Minibinder variants against a Flavobacteriaceae lipocalin-like protein

The target is a lipocalin-like domain-containing protein from Flavobacteriaceae.

Target sequence: MNKKILFFLFGIVLLGCAKNNPEEQLEHLTGYWEIDRVEITEDSVINYKVNATVDYIEFDGEEGFRKKVKPQFDGSYKTSEDIEEISAQIENDSLRLHYKTPFDEWTETVISAEEDKFSVLNRDGKIYHYTKFTSLLDENEEEK

Starting minibinder, the first baseline: QSYEERAVLFYKYVAKIFKALEEDDEEKAEKIAKELVEEFSRKELIEFQIEAQDFGVSSKAYLALMFIRKEMLKQ

A model of the two together, with the target as the first chain:
Amino acid sequence: MNKKILFFLFGIVLLGCAKNNPEEQLEHLTGYWEIDRVEITEDSVINYKVNATVDYIEFDGEEGFRKKVKPQFDGSYKTSEDIEEISAQIENDSLRLHYKTPFDEWTETVISAEEDKFSVLNRDGKIYHYTKFTSLLDENEEEK
Amino acid sequence: QSYEERAVLFYKYVAKIFKALEEDDEEKAEKIAKELVEEFSRKELIEFQIEAQDFGVSSKAYLALMFIRKEMLKQ
């Protein structure tokens, strides 16, 4: 297989073939998420092995919010009053997340979203990759 | 070993992991966390983590507990 053809398909076709449709992407976003890595440039990646807080995202239709939570080891979550409102919009076959706080507004574009992970392109040009946060009580030893 | 002896050993592991994370030595932190997960049962680890959080921990001690959680999920 020609690598130049594959690279060309990455720039055009992979956006269409590698990404699920925006409505399906939106269905995956509700949940608890932790940052896995941030792509700063093509050659610079920051990996996160452990996080102090987790993002909770919830959508009801196209309207939702994100807030930071602190997981407790008893399975509960401590929250704050700081909430980022989110409006989801589909533009040019891409799911766009419009965030709003009293002090700022910005937009992220969903690159991919699946049951256990999603990634977004931020307004800063960086790609943020999230993985689903799992409570120890939900993934107990029954599967081993 | 008594409950208190097990708790002391657990907190010694937490302190070692915390120190490794302070030094930005994630490989060392992971090695210590693997030893802890092999030494303790899952039930013990969950109970001690709940207790530690209930008594209050520093932000870095909390990160050590979350690091242990991540290692537990690999089992």
């Amino acid at each position: 297989m020609n690598k130049k053809i594959l690279f060309f398909l990455f720039g055009i076709v992979l956006l269409g073939c590698a990404k699920n449709n925006p409505e399906e992407q939106l269905e995956h976003l509700t949940g608890y998420w932790e940052i896995d890595r941030v792509e700063i440039t093509e050659d610079s990646v920051i990996n996160y092995k452990v996080n102090a807080t987790v993002d909770y995202i919830e959508f009801d239709g196209e309207e939702g919010f994100r807030k930071k939570v602190k997981p407790q080891f008893d399975g509960s979550y401590k929250t704050s009053e700081d909430i980022e409102e989110i409006s989801a919009q589909i533009e040019n076959d891409s799911l766009r997340l419009h965030y709003k706080t009293p002090f700022d507004e910005w937009t992220e574009t969903v690159i991919s979203a699946e049951e256990d992970k999603f990634s977004v392109l931020n307004r800063d040009g960086k790609i943020y990759h999230y993985t689903k946060f799992t409570s120890l009580l939900d993934e107990n030893e029954e599967e081993k | 070993q008594s409950y208190e002896e097990r708790a002391v050993l657990f907190y010694k592991y937490v302190a070692k992991i915390f120190k490794a994370l302070e030094e930005d030595d994630e490989e060392k932190a992971e090695k210590i966390a693997k030893e802890l997960v092999e030494e303790f049962s899952r039930k013990e680890l969950i109970e001690f983590q709940i207790e530690a959080q209930d008594f209050g921990v520093s932000s870095k001690a909390y990160l050590a507990l979350m690091f242990i959680r991540k290692e537990m999920l690999k089992q």

Every structure and every effect on binding described here comes from computation, not from experiment.

Changing the binder's leucine 65 to tyrosine and lysine 70 to isoleucine sharply decreases predicted affinity. In the baseline, Leu65 rests against target Phe73, while binder Lys70 lies along target Lys49 and hydrogen-bonds to its backbone. The variant has no reliable pose. Tyrosine may crowd Phe73, and isoleucine's side chain cannot hydrogen-bond, but neither change is isolated.

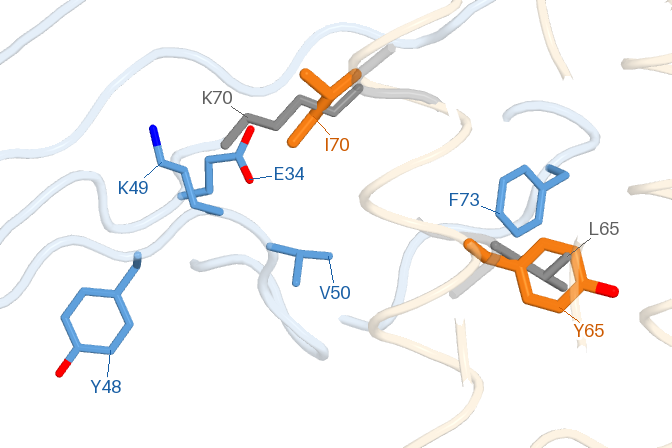
Lysine 70 to isoleucine and leucine 65 to tyrosine, overlaid on the baseline pose, with old side chains gray, new ones orange, and target residues, including Lys49 and Phe73, blue. Here and below, any dashes link polar atoms that lie close in one sampled model; the text follows the consensus of the predictions, so the two can differ.

With methionine 72 changed to leucine, the binder is predicted to bind much worse. Met72 touches target Leu136, and the variant cannot be placed with confidence. Both side chains are hydrophobic, so the likely difficulty is shape: branched leucine lacks methionine's reach and flexibility.

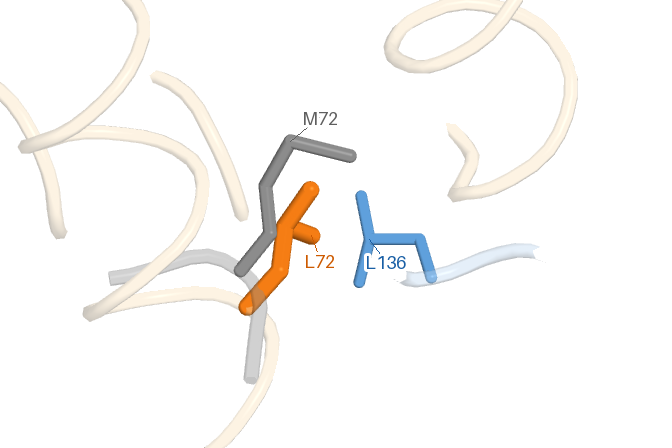
Methionine 72 to leucine, beside target Leu136.

Isoleucine 46 to leucine, together with methionine 66 to tryptophan, greatly decreases predicted affinity. Binder Ile46 meets target Leu136, and Met66 contacts the target's Phe73 and Phe133. Tryptophan could be too bulky beside those rings, though the new contacts are uncertain and either change could be responsible.

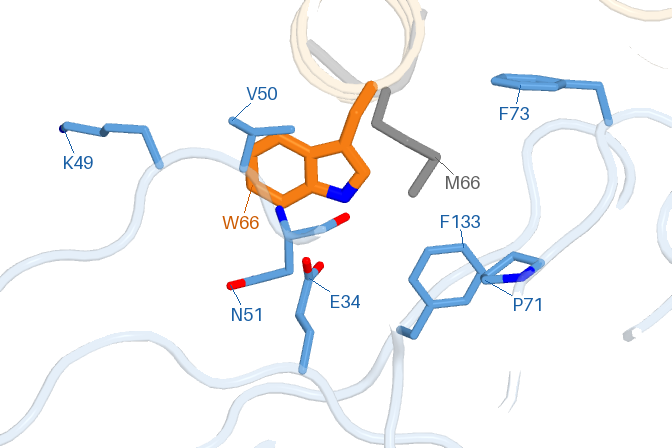
Methionine 66 to tryptophan, overlaid on the baseline pose near target Val50, Phe73 and Phe133.

A variant combining isoleucine 46 to valine with leucine 63 to alanine is predicted to bind worse. Both changes trim hydrophobic side chains, Ile46 where it meets target Leu136, and Leu63 where it covers target Val50, Asn51 and Ala52. Lost packing is a plausible cause, but no dependable pose confirms it.

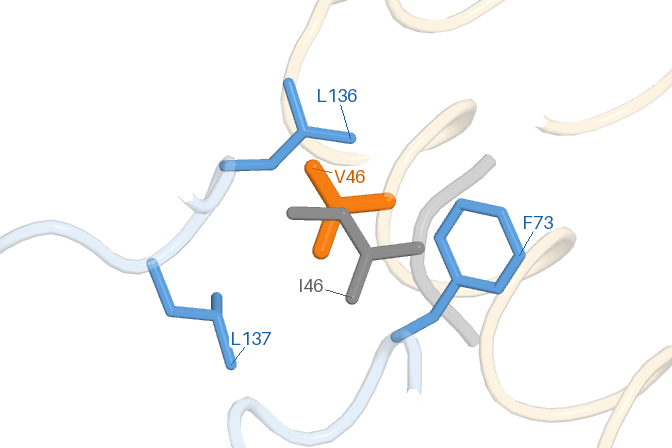
Isoleucine 46 to valine, with target Phe73, Leu136 and Leu137.

Leucine 63 to methionine leaves predicted affinity about the same. Met63 keeps the contacts with target Val50 and Ala52 but not Asn51, and binder Lys70 stops packing against target Lys49. A hydrophobic side chain of similar size apparently covers this loop adequately. The starting design remains the baseline.

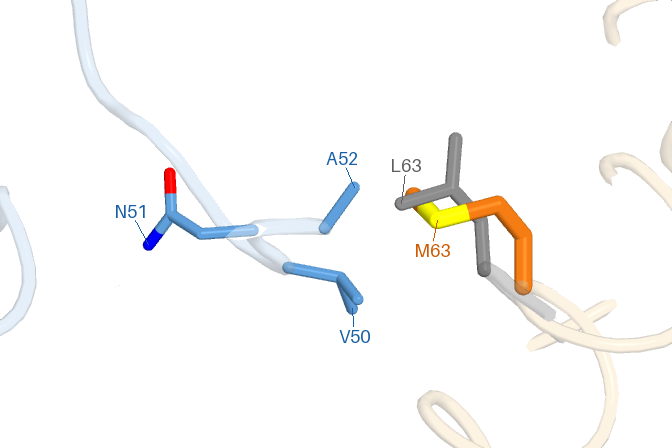
Leucine 63 to methionine, beside target Val50, Asn51 and Ala52.

When arginine 69 changes to methionine, predicted affinity decreases steeply. Binder Arg69, on the fourth helix, forms a salt bridge with target Glu34, hydrogen-bonds to the backbone of Thr134, and lies against Phe133 and Leu136. Methionine can mimic arginine's nonpolar stem but not its charged tip, which probably explains why no convincing complex emerges.

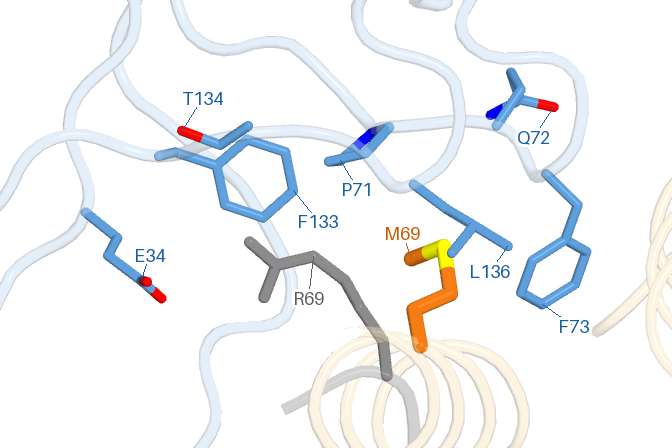
Arginine 69 to methionine, among target Glu34, Phe133, Thr134 and Leu136.

Pairing leucine 63 to valine with arginine 69 to leucine gives a variant predicted to bind far worse. Its placement is unresolved. Valine may cover less of the target loop around Val50, but the previous variant suggests that losing arginine's bonds to target Glu34 and Thr134 could be enough.

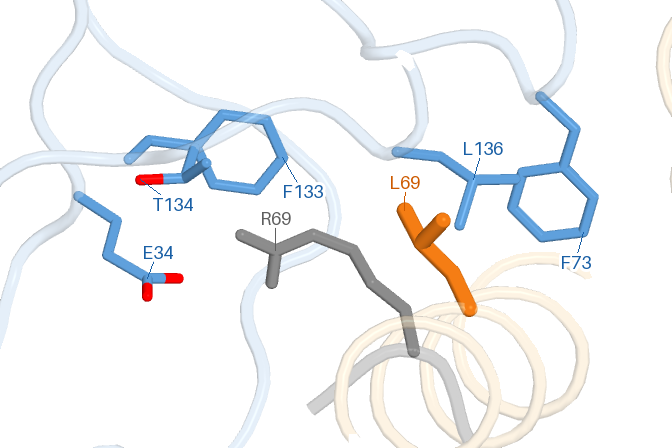
Arginine 69 to leucine, among target Glu34, Phe133, Thr134 and Leu136.

Tyrosine 62 to serine, made alongside lysine 74 to tyrosine, brings a large decrease in predicted affinity. Binder Tyr62 sits against the target's Ala52, Lys70 and Phe73 and hydrogen-bonds to the backbone of Pro71, whereas binder Lys74 has no lasting target contact. Removing the ring at 62 is the likelier cause, although the changes come together and the resulting pose is unreliable.

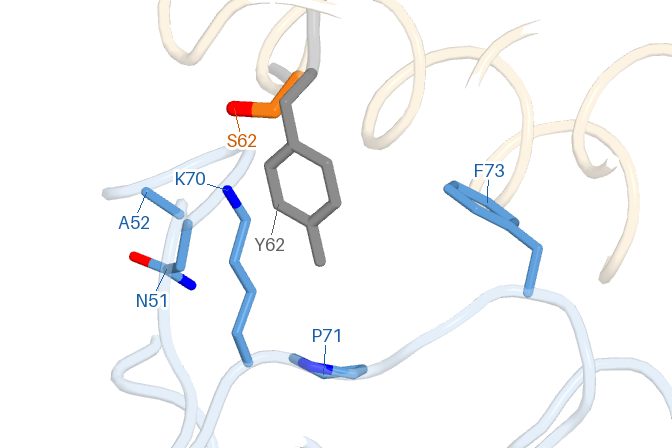
Tyrosine 62 to serine, overlaid on the baseline pose near target Ala52, Lys70, Pro71 and Phe73.

On its own, isoleucine 46 to valine decreases predicted affinity. Valine is one carbon smaller and may fit less snugly against target Leu136, though its position is uncertain. This change could therefore account for the earlier result with alanine at 63, leaving that alanine's effect unsettled.

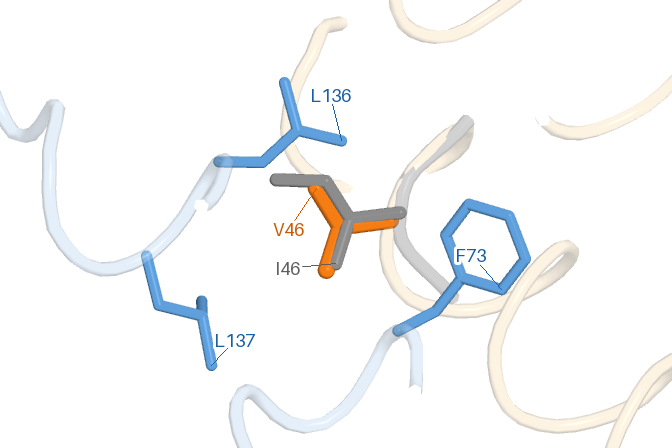
Isoleucine 46 to valine, near target Phe73, Leu136 and Leu137.

Changing glycine 56 to isoleucine and lysine 70 to tyrosine greatly increases predicted affinity. Binder Tyr70 lies against target Lys49 without the former backbone hydrogen bond, and binder Glu30 gains a contact with the same lysine. Position 56, in a binder loop, makes no steady target contact before or after. An aromatic ring may suit Lys49 by supporting its aliphatic stem and removing a like charge, while isoleucine may stiffen the loop, but their contributions cannot be separated. Both changes enter the baseline.

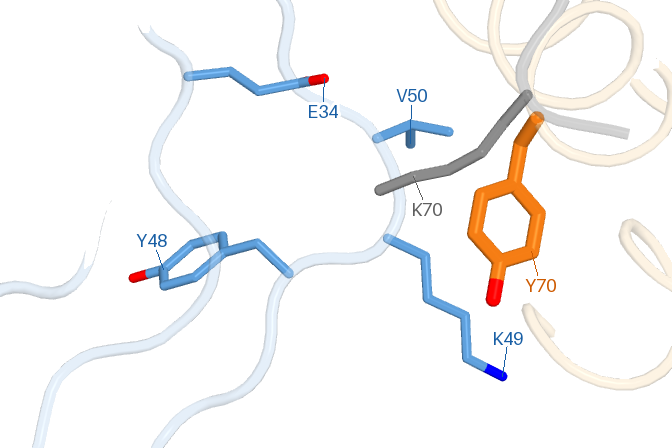
Lysine 70 to tyrosine, with target Glu34, Tyr48, Lys49 and Val50.

On this baseline, leucine 45 to valine sharply decreases predicted affinity. Leu45, on the binder's third helix, has no consistent contact with the target, and the variant yields no trustworthy pose. The contacts do not explain this result.

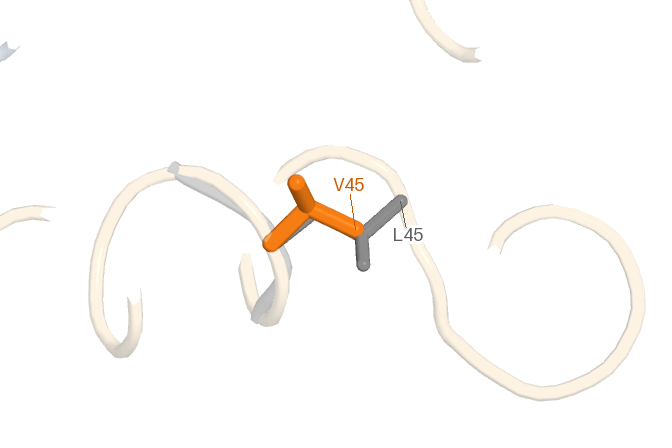
Leucine 45 to valine, overlaid on the baseline pose, with no target residue near enough to draw.

With glutamate 30 changed to glutamine and tyrosine 70 to glutamate, the binder is predicted to bind much worse. Both original residues touch target Lys49, and Glu30 also forms a salt bridge with it. The variant gives up that charge and the ring together and has no well-defined pose. A new negative charge at 70 apparently does not compensate.

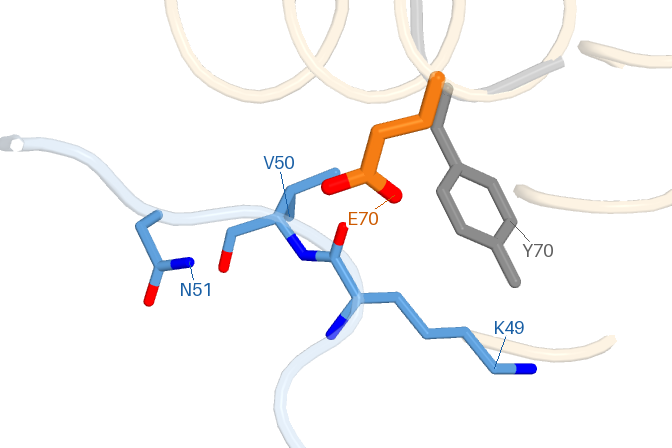
Tyrosine 70 to glutamate, overlaid on the baseline pose near target Lys49, Val50 and Asn51.

Phenylalanine 67 to glutamate decreases predicted affinity by a wide margin. Binder Phe67 covers target Val50. Where the glutamate would settle is unclear, but burying a carboxylate against valine would probably cost it water without supplying a polar partner.

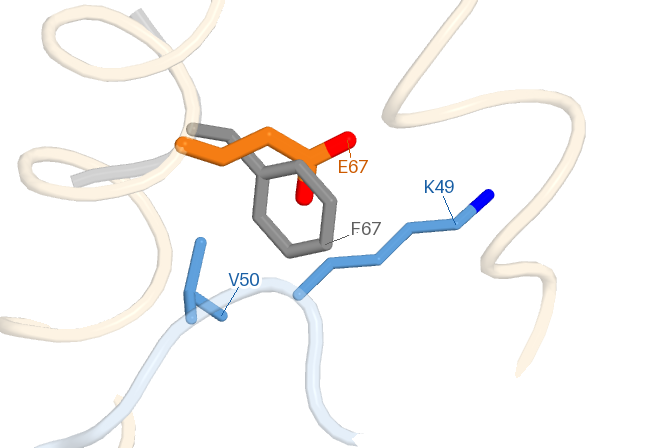
Phenylalanine 67 to glutamate, overlaid on the baseline pose beside target Lys49 and Val50.

The variant changing isoleucine 46 to methionine is predicted to bind far worse. Ile46 contacts both Leu136 and Leu137 of the target in this baseline, while the methionine variant cannot be reliably positioned. Taken with the valine and leucine variants, this suggests that isoleucine's size and branching both matter.

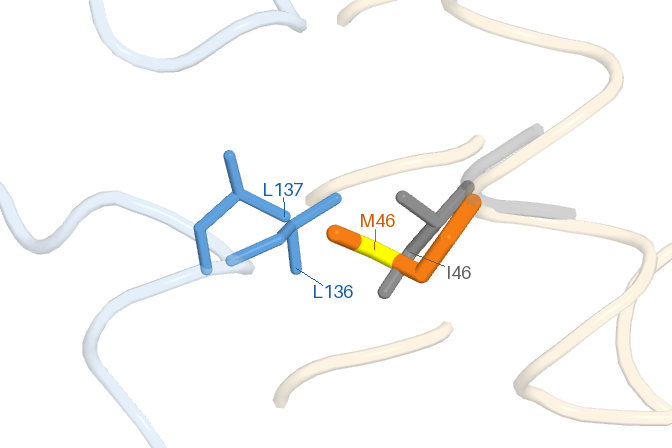
Isoleucine 46 to methionine, overlaid on the baseline pose beside target Leu136 and Leu137.

Changing tyrosine 62 to leucine strongly decreases predicted affinity. The new pose is uncertain, but leucine has neither a flat ring to set against target Ala52, Lys70 and Phe73 nor a hydroxyl for the Pro71 backbone. Together with the serine variant, this implies that neither a hydroxyl nor hydrophobic bulk suffices alone.

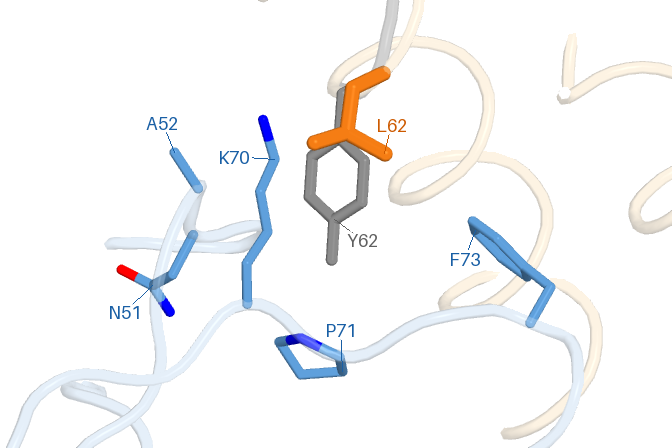
Tyrosine 62 to leucine, overlaid on the baseline pose near target Ala52, Lys70, Pro71 and Phe73.

Serine 59 to glutamate increases predicted affinity. Ser59, on the binder's fourth helix, makes no persistent target contact, whereas Glu59 reaches target Ala52. No salt bridge appears, so the benefit may come from length more than charge. Glu59 joins the baseline.

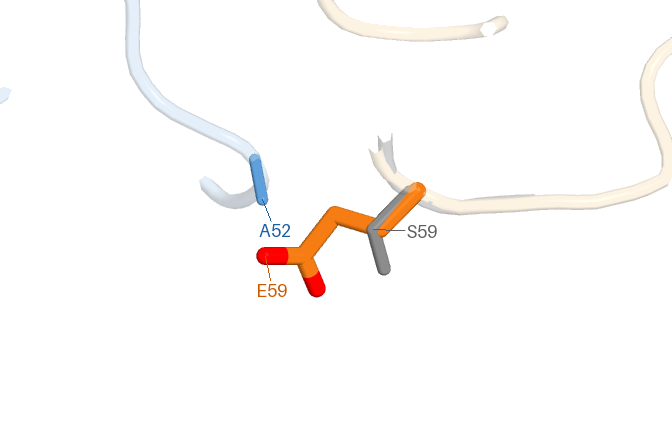
Serine 59 to glutamate, beside target Ala52.

With Glu59 in place, the variant changing leucine 45 to valine is predicted to bind better. Unlike Leu45, Val45 contacts target Leu136. Binder Ile56 now meets target Phe73 and binder Leu73 reaches target Thr134, while binder Ile50 leaves Phe73, suggesting a small shift in how the binder sits. Val45 is kept. The same change greatly decreases predicted affinity alongside Ser59, and the contacts do not explain the reversal, so the gain may not transfer to other sequences.

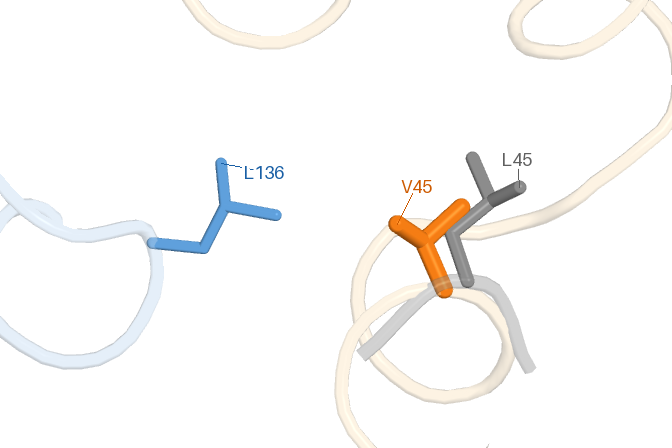
Leucine 45 to valine, beside target Leu136.

The best design carries leucine 45 to valine, glycine 56 to isoleucine, serine 59 to glutamate and lysine 70 to tyrosine. It is predicted to bind far better than the start, with a confidently modelled interface.

Final sequence: QSYEERAVLFYKYVAKIFKALEEDDEEKAEKIAKELVEEFSRKEVIEFQIEAQDFIVSEKAYLALMFIRYEMLKQ

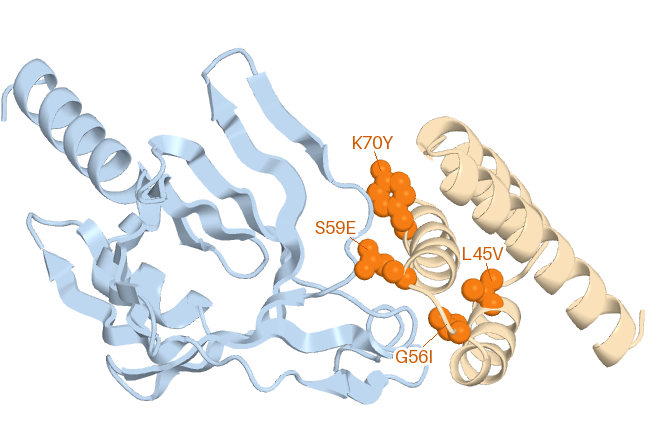
The whole final complex, with the target pale blue, the binder pale orange, and side chains that differ from the start as orange spheres.

The predictions favor a binder whose third and fourth helices fit closely around target Phe73 and Leu136, with anchors that combine packing and polar bonds. These are tyrosine at binder position 62, for target Phe73 and the Pro71 backbone, and arginine at 69, for target Glu34 and the Thr134 backbone. Around target Leu136, they favor isoleucine at 46 and methionine at 72, with valine at 45 helping only in the background containing Glu59. Binder Gln49, Gln53, Leu65 and Met66 also line target Phe73, though none is tested alone.

Along the target loop from Lys49 to Ala52, the predictions favor phenylalanine at binder position 67, leucine or methionine at 63, and glutamate at 59. Glutamate at 30 and tyrosine at 70 appear to suit target Lys49, although their support, like that for isoleucine at 56, comes from paired changes. The predictions argue against making either anchor purely hydrophobic, placing a negative charge against target Val50 and, more tentatively, putting large aromatic rings at 65 or 66. Even exchanges among hydrophobic residues are disfavored at 46 and 72, where shape seems to matter as much as chemistry.